Biochemist: Let's start with the two sequences. The target is a DUF72 domain-containing protein from Carnobacteriaceae, possibly one domain of a longer chain.
Target: MITIGLTGWSDHETIAPDQKRKLPDYAGHFPVVELDTSFYAIPSEKNVQRWLVLTPEEFQFIPKAYGPMTTHARRPEETRSLDELFALYLKVFRPMVESNKVKAFLFQFPPLFSCVRENVDYLRKVRKLMGDLPIAVEFRHKSWFAEEFKEGTLQFLSDMHFINVVVDQPQTPDNSVPFVPV
The binder is a 63-residue minibinder.
Starting binder: MAIRSYDVWKRRRRDDDDDDDDDYIWVPVTVLVILDDGDDEEEAKKYMKIILRFLQRHFGFDV

The predicted pose of the binder on its target:
Amino acid sequence: MITIGLTGWSDHETIAPDQKRKLPDYAGHFPVVELDTSFYAIPSEKNVQRWLVLTPEEFQFIPKAYGPMTTHARRPEETRSLDELFALYLKVFRPMVESNKVKAFLFQFPPLFSCVRENVDYLRKVRKLMGDLPIAVEFRHKSWFAEEFKEGTLQFLSDMHFINVVVDQPQTPDNSVPFVPV
Amino acid sequence: MAIRSYDVWKRRRRDDDDDDDDDYIWVPVTVLVILDDGDDEEEAKKYMKIILRFLQRHFGFDV
């Protein structure tokens, strides 16, 4: 089955014109959403419960990992250890997991996260900290799929039971509208 | 399970420009295409133009 979803539910005027009904309206059009606001802050347990109540039983979320969990820079006020962050993140999302509403947790890594031993070891740590929960990994450094590493990367993702997120671009030069092939 | 991510464009009212309410910018919106285990990835690629055109027609995206 092919499933279609967007990132976020708040910024789609043609889907949800009423601010108070944005998530329920979104869930009427799409069966899945990528939750991106969790990248900027671990959500409250109250917000997670609210999202579960506002969506149908079969609706799915793809929560983005909090930035420090994917090696993004921390704000100076973020002093919790990595283990504390993973524990809190999983605690707040536990009701969503128990409701069978998490399609996968999205670990989007920064552009400097290259295919080197230290980063591969970190990915093993992520698998361990997340247990058997479904994880989608999105790389932004080209080295992971460079010709000399590509086969090893795909095998590693398979061995870790990571879902590879393939980032495709529309056929447009730069930021202009498509020209001939569109 | 496999996931493909496509950036498409939509118009959005310019938030940091208060000169004209009719000013729009093009911003990326990520479209996720999720293929369950045993699904035909090549079949999904064949439908990709249809999916993107559907989003353009029904939700005002520019693909």
Where does it sit?

Structural biologist: Against two strands of the target. Binder strand 1 pairs with the target around Val166 and Asp168, and binder strand 2 pairs with target Thr3, Gly5 and Thr7. The binder's helix covers target Ile4, Ile15, His29 and Phe30. Keep in mind that structures and binding effects alike come from a prediction model scoring the interface; nothing here was measured.

Biochemist: First mutant: I3Y + D62Q. Binder Ile3, in strand 1, packs against target Ile163 and Val165 and pairs through its backbone with Val166. Binder Asp62, near the C-terminus, only grazes target Val177. Does the mutant gain or lose predicted affinity?

Structural biologist: Neither; predicted affinity is about unchanged, so the parent stays as it was. Tyr3 keeps the backbone pairing and the Val165 contact, swaps Ile163 for target Ile62 and Ala136, and adds a hydrogen bond to target Glu34. Gln62 still only grazes Val177. Perhaps the gains and losses at position 3 cancel.

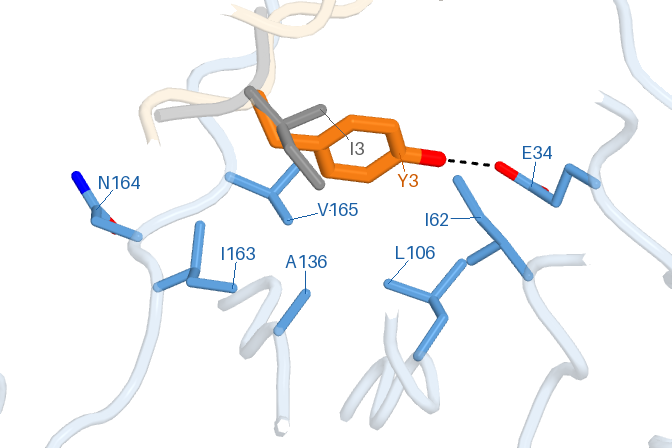
I3Y in close-up, with the old side chain in gray, the new one in orange and target residues including Glu34, Ile62, Ile163 and Val165 in blue. Each close-up shows one of several predicted models, with close polar atoms joined by dashes; the text counts only contacts that most of the models share.

Biochemist: Next, S5T + R12Q + I51W. Binder Ser5 meets target Val166 and Asp168 through its backbone alone, Arg12 forms a salt bridge with target Asp11, and helix residue Ile51 packs on target Ile4. I only have budget for mutants that improve binding. Does this one qualify?

Structural biologist: It doesn't; predicted binding is flat, and the parent carries on without these edits. Thr5 keeps the same backbone bonds and Trp51 still covers Ile4. Gln12 merely brushes Asp11, as expected of a neutral side chain that can't form a salt bridge. That loss appears to cost little in this company.

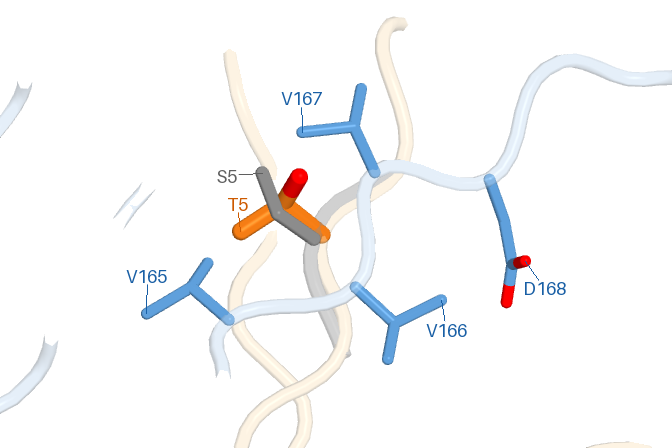
S5T beside target Val165, Val166, Val167 and Asp168.

Biochemist: Now a single edit, M1E. Binder Met1 packs on target Lys103 and Ile163. Quick question: does the model expect tighter binding?

Structural biologist: No, it is predicted to bind worse, and the parent keeps Met1. The model doesn't settle on a dependable pose, so there are no new contacts to read. One plausible factor is that a charged glutamate is a poor substitute for methionine against greasy Ile163.

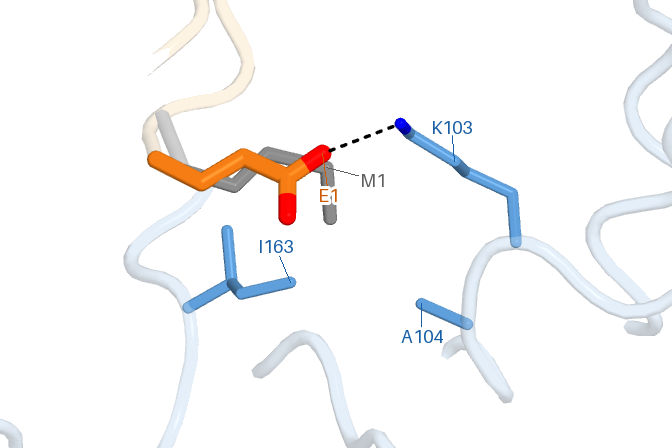
M1E beside target Lys103, Ala104 and Ile163.

Biochemist: I3R + R4M + L35F. Ile3 has the contacts we discussed. Binder Arg4 packs on target Val166 and forms a salt bridge with target Asp168, while Leu35 in strand 2 packs on target Ile2. Is predicted binding preserved?

Structural biologist: No, it's reduced, so none of the three is kept. Again the pose can't be trusted, and the edits can't be separated. Arginine's charge may sit badly where Ile3 met Ile163 and Val165, but that is only an inference.

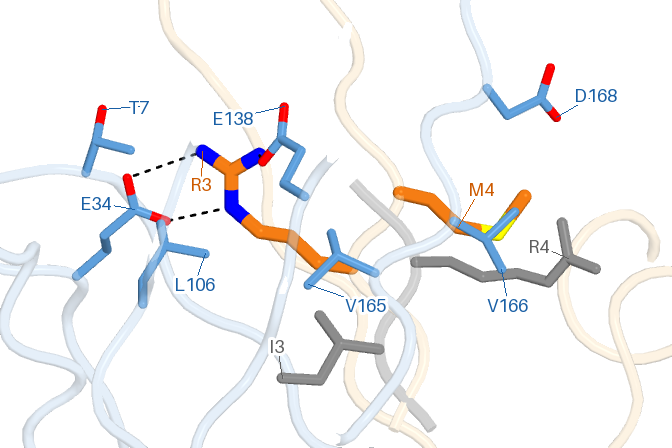
I3R + R4M beside target residues including Glu34, Glu138, Val166 and Asp168.

Biochemist: V31L + D39E + F59Y. Binder Val31 grazes target Ile4, Gly5 and Leu6, and Asp39 grazes Met1 and Ile2. Phe59, on the helix, packs on target Ile15, His29 and Phe30, and its backbone bonds to Thr14. Is affinity predicted to rise or fall?

Structural biologist: Neither; it comes out about level, and the parent is unchanged. Leu31 and Glu39 still only graze the target. Tyr59 loses Phe30 but gains a hydrogen bond to His29, a trade its added hydroxyl makes possible.

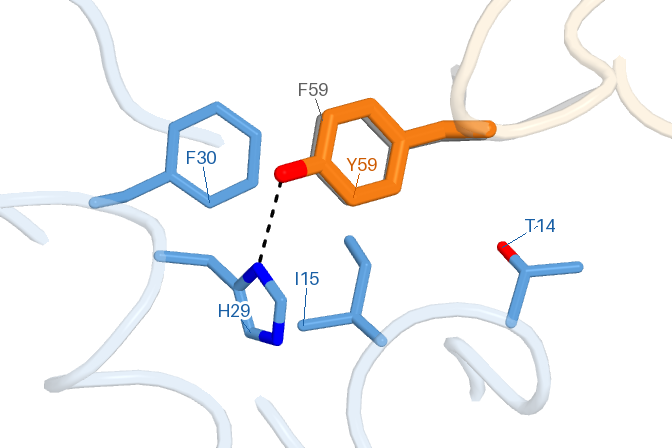
F59Y beside target Thr14, Ile15, His29 and Phe30.

Biochemist: D36F, on its own. Binder Asp36 forms a salt bridge with target Lys103 and pairs through its backbone with target Met1. Does it qualify as an improvement?

Structural biologist: It doesn't; predicted binding goes down, and Asp36 stays. There is no reliable pose to inspect. The likeliest reason is lost charge: phenylalanine can't form a salt bridge with Lys103.

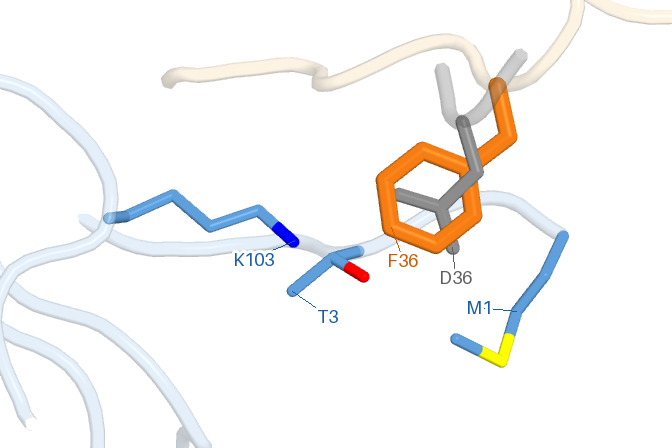
D36F beside target Met1, Thr3 and Lys103.

Biochemist: D7Y + F59I. Binder Asp7 only skims target Asp168 and Pro170, and Phe59 is as before. Better binding, by the model's reckoning?

Structural biologist: No, it stays about the same, and the parent keeps both old residues. Tyr7 reaches a hydrogen bond with target Arg140, and binder Trp9 now packs on Pro173. Against that, Ile59 holds only Phe30, and contacts made by Lys10, Thr30 and Asp36 drop out. The gains and losses may roughly balance.

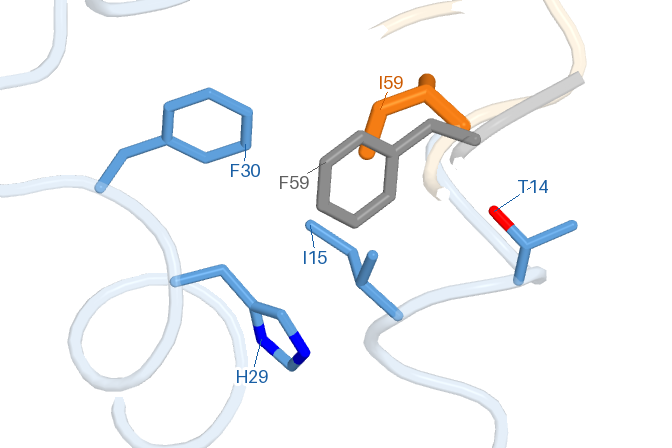
F59I beside target Thr14, Ile15, His29 and Phe30.

Biochemist: I3M + R4S + K10R. Ile3 and Arg4 we know. Binder Lys10 forms a salt bridge with target Asp11 and a hydrogen bond with His12. Is predicted binding preserved here?

Structural biologist: No, it's reduced, and the parent stands. With no settled pose, the contacts can't say which edit hurts. Serine at position 4 does remove the charge that paired with Asp168, which may contribute.

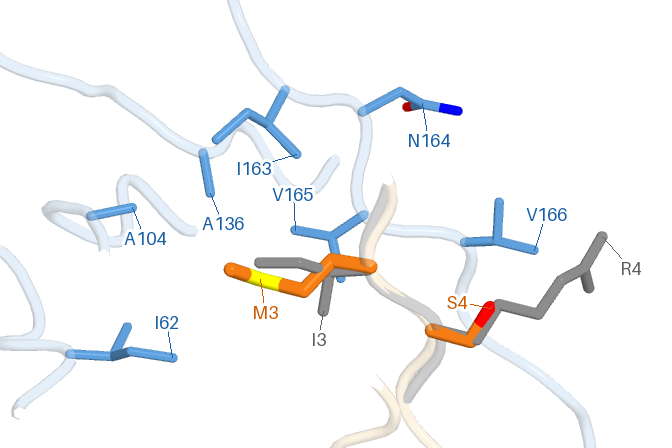
I3M + R4S beside target residues including Ile163, Val165 and Val166.

Biochemist: D39I, alone. Asp39 sits in the loop before the helix, grazing target Met1 and Ile2. Gain or loss?

Structural biologist: A predicted gain, and D39I joins the parent. Ile39 now packs on Ile2. The natural inference is that a greasy side chain suits this neighbor better than a charged one, which also fits D39E bringing no gain earlier.

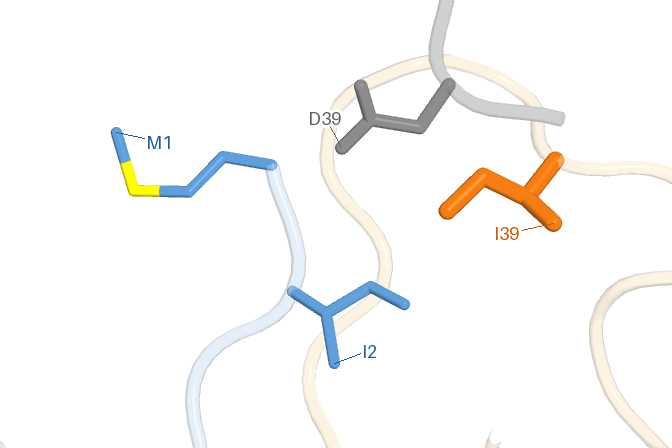
D39I beside target Met1 and Ile2.

Biochemist: On that new parent, D7Y + I34W + F59L. Binder Ile34, in strand 2, pairs through its backbone with target Thr3 and packs on Val32 and Lys103. Asp7 and Phe59 are as described. Does this mutant earn its place?

Structural biologist: It doesn't; predicted binding goes down, and the parent keeps only D39I. Trp34 actually touches more of the target, including Ile62, Ala104 and Ile163. But binder Met1 loses Lys103 and Ile163, and Ile3 loses Ile163. Tryptophan's bulk may crowd them out, though Leu59 also gives up Ile15 and His29, and Tyr7 finds no lasting partner.

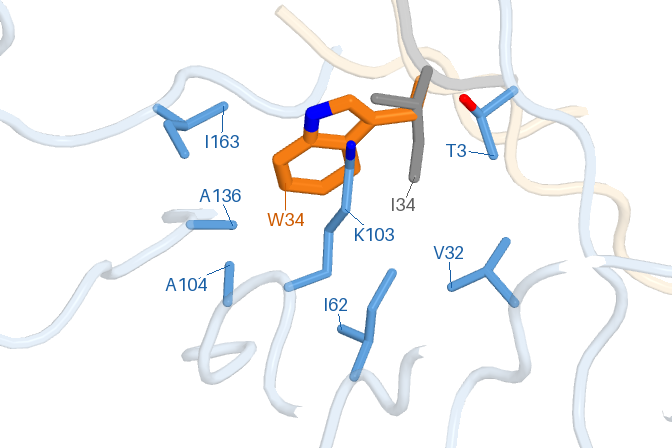
I34W beside target residues including Thr3, Ile62, Lys103 and Ile163.

Biochemist: R12I + F59Y. Arg12 holds its salt bridge to target Asp11, and Phe59 has its usual contacts. Would you expect stronger binding?

Structural biologist: No, the prediction is about the same, so neither edit is carried. Ile12 makes no lasting contact, having no charge to offer Asp11, and Lys10 loses its salt bridge there too. Tyr59 keeps all three packing partners and adds a hydrogen bond to His29, but its backbone bond to Thr14 goes.

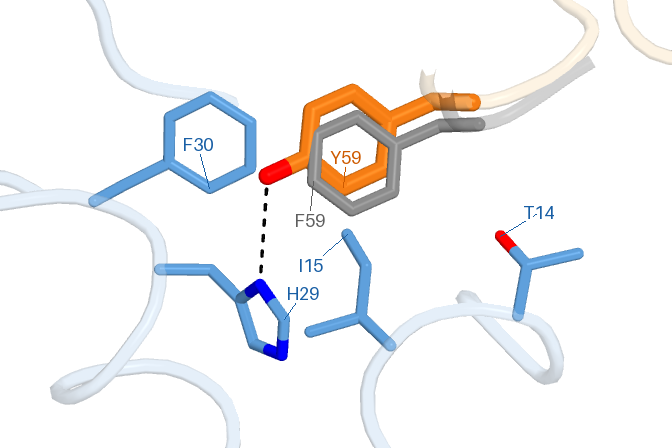
F59Y, here tried alongside R12I, beside target Thr14, Ile15, His29 and Phe30.

Biochemist: V31H + I34F + E41W. Val31 grazes target Ile4, Gly5 and Leu6, Ile34 pairs with Thr3, and helix residue Glu41 has no stable contact. Does predicted binding survive?

Structural biologist: No, it's reduced sharply, and the parent is untouched. The model offers no usable pose, so the contacts don't explain the size of the drop or assign it to one edit. Two of the edits do put bulkier aromatics into the binder, which may be hard to fit.

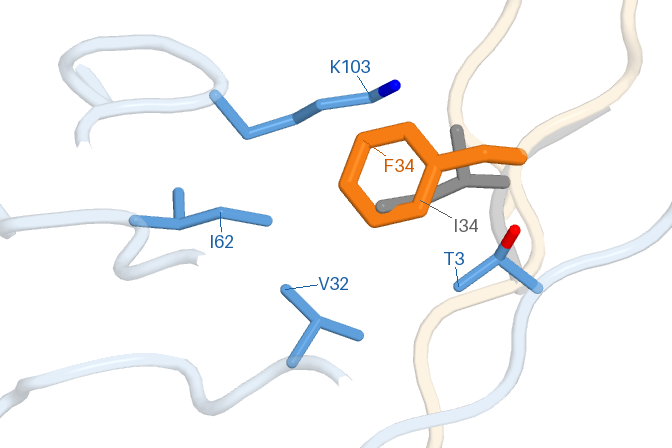
I34F beside target Thr3, Val32, Ile62 and Lys103.

Biochemist: R4Y + S5K. Arg4 has its salt bridge to target Asp168 and packs on Val166; Ser5 offers only its backbone. Up or down?

Structural biologist: Up: the mutant is predicted to gain affinity, and both edits enter the parent. Lys5 keeps the backbone pairing, packs on Val165 and Glu138, and forms salt bridges with target Glu34 and Glu138. Tyr4 keeps Val166 but loses the salt bridge. Lysine's positive charge meeting two glutamates is the likely reason, though the edits weren't separated.

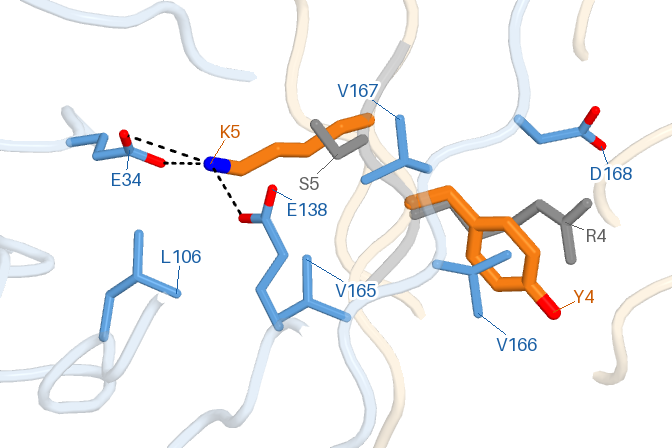
R4Y + S5K beside target residues including Glu34, Glu138, Val166 and Asp168.

Biochemist: A2L + L32F + L35A. Binder Ala2 grazes target Ile163 and Asn164. Leu32 pairs with Gly5 and packs on Gly5, Leu6 and Glu34, and Leu35 packs on Ile2. Worth the budget?

Structural biologist: It qualifies; predicted binding goes up, and all three edits are carried forward. Phe32 keeps its old contacts and adds Val32, Val33 and Ile62. Leu2 packs on Asn164 and Val166, while Ala35 only grazes Ile2. Larger greasy side chains at 2 and 32 probably help by covering more surface, but the three arrived together.

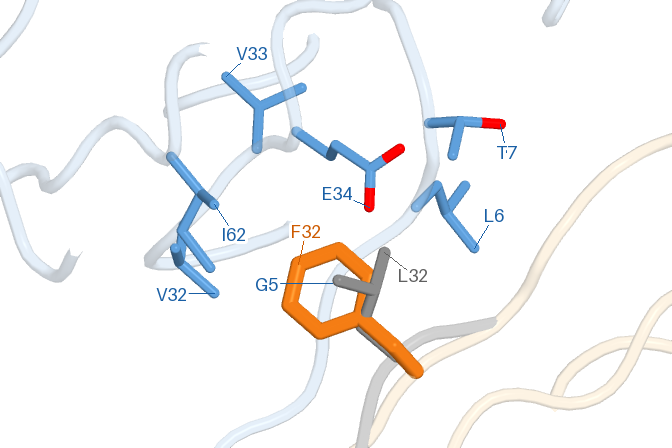
L32F beside target residues including Gly5, Leu6, Val32, Val33 and Ile62.

Biochemist: K10E. In this parent, Lys10 hydrogen-bonds to His12 and to the backbone of Asp11, and forms a salt bridge with target Glu13. Does reversing the charge help?

Structural biologist: No, predicted binding stays about the same, and Lys10 remains. Glu10 can't form a salt bridge with Glu13, since both are negative, but it still bonds to His12 and now packs on it. That may be enough to compensate.

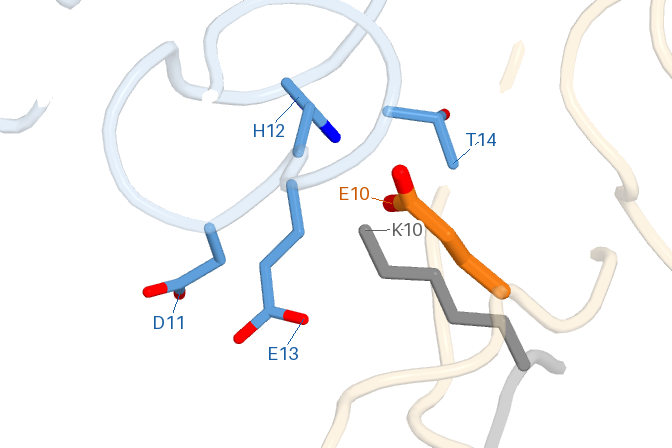
K10E beside target Asp11, His12, Glu13 and Thr14.

Biochemist: R11P + D18I + H58R. None of these three binder residues has a stable contact with the target. Is binding at least preserved?

Structural biologist: Preserved and improved, by prediction, and all three edits join the parent. Pro11 grazes target Glu13 and Thr14, Arg58 grazes His29, and Ile18 touches nothing. Elsewhere, Lys10 regains its salt bridge with Asp11 and Phe59 packs on Phe30. The new side chains themselves do little at the interface, so the contacts don't really explain the gain.

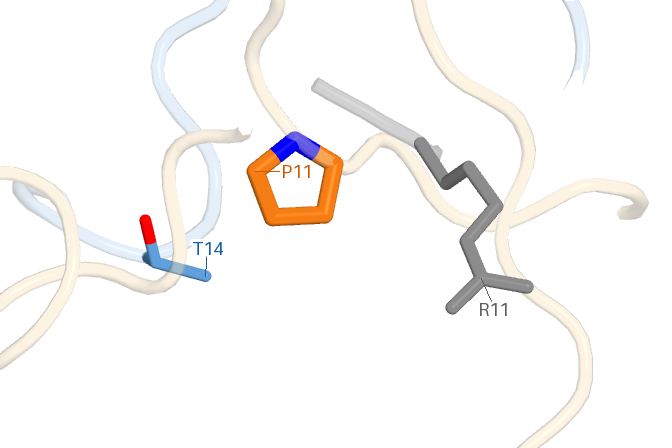
R11P beside target Thr14, with the old binder laid onto the new pose.

Biochemist: So which design finishes best?

Structural biologist: This last parent, with A2L, R4Y, S5K, R11P, D18I, L32F, L35A, D39I and H58R. It is predicted to bind far better than the starting design.
Final binder: MLIYKYDVWKPRRRDDDIDDDDDYIWVPVTVFVIADDGIDEEEAKKYMKIILRFLQRRFGFDV

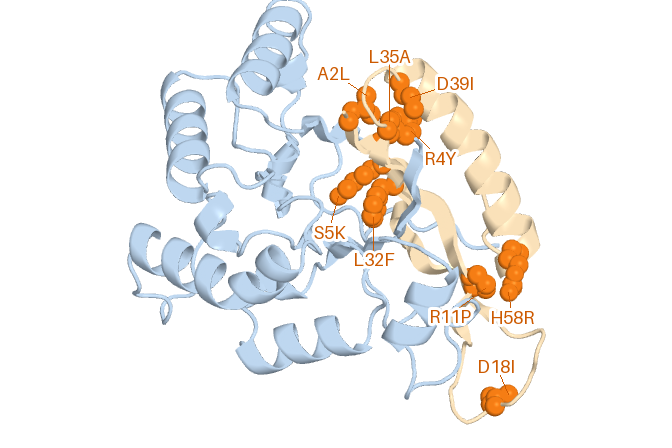
The whole final complex, with the target in pale blue, the binder in pale orange and the side chains that differ from the start as orange spheres.

Biochemist: What does this target want from a binder, then?

Structural biologist: The predictions favor two paired strands with greasy side chains over the target's greasy patches. On the binder, that means Met1 and Ile3 near target Ile163, Phe32 over Leu6, Val32 and Ile62, Ile34 beside Thr3 and Val32, and Ile39 on Ile2. The case for Ile39 is cleanest, because that edit was tried alone. Phe32 came with two others.

Biochemist: And the charges?

Structural biologist: They favor a positive side chain at position 5, facing target Glu34 and Glu138, although Lys5 arrived with Tyr4. Asp36 looks worth keeping: replacing it with phenylalanine alone is predicted to hurt. In the final pose it bonds to target Met1 rather than forming the Lys103 salt bridge. Position 10 seems tolerant, since lysine and glutamate come out level.

Biochemist: What about the helix, and what should I avoid?

Structural biologist: Phe59 suits Ile15, His29 and Phe30, and tyrosine looks equally acceptable in the mixtures tried. Avoid a negative charge at position 1, which is predicted to hurt by itself. Be wary of arginine at position 3 and of large aromatics at position 34; both appear only in losing combinations, so the blame is unproven. And more contacts don't guarantee a better prediction: Trp34 gained several while its neighbors lost theirs.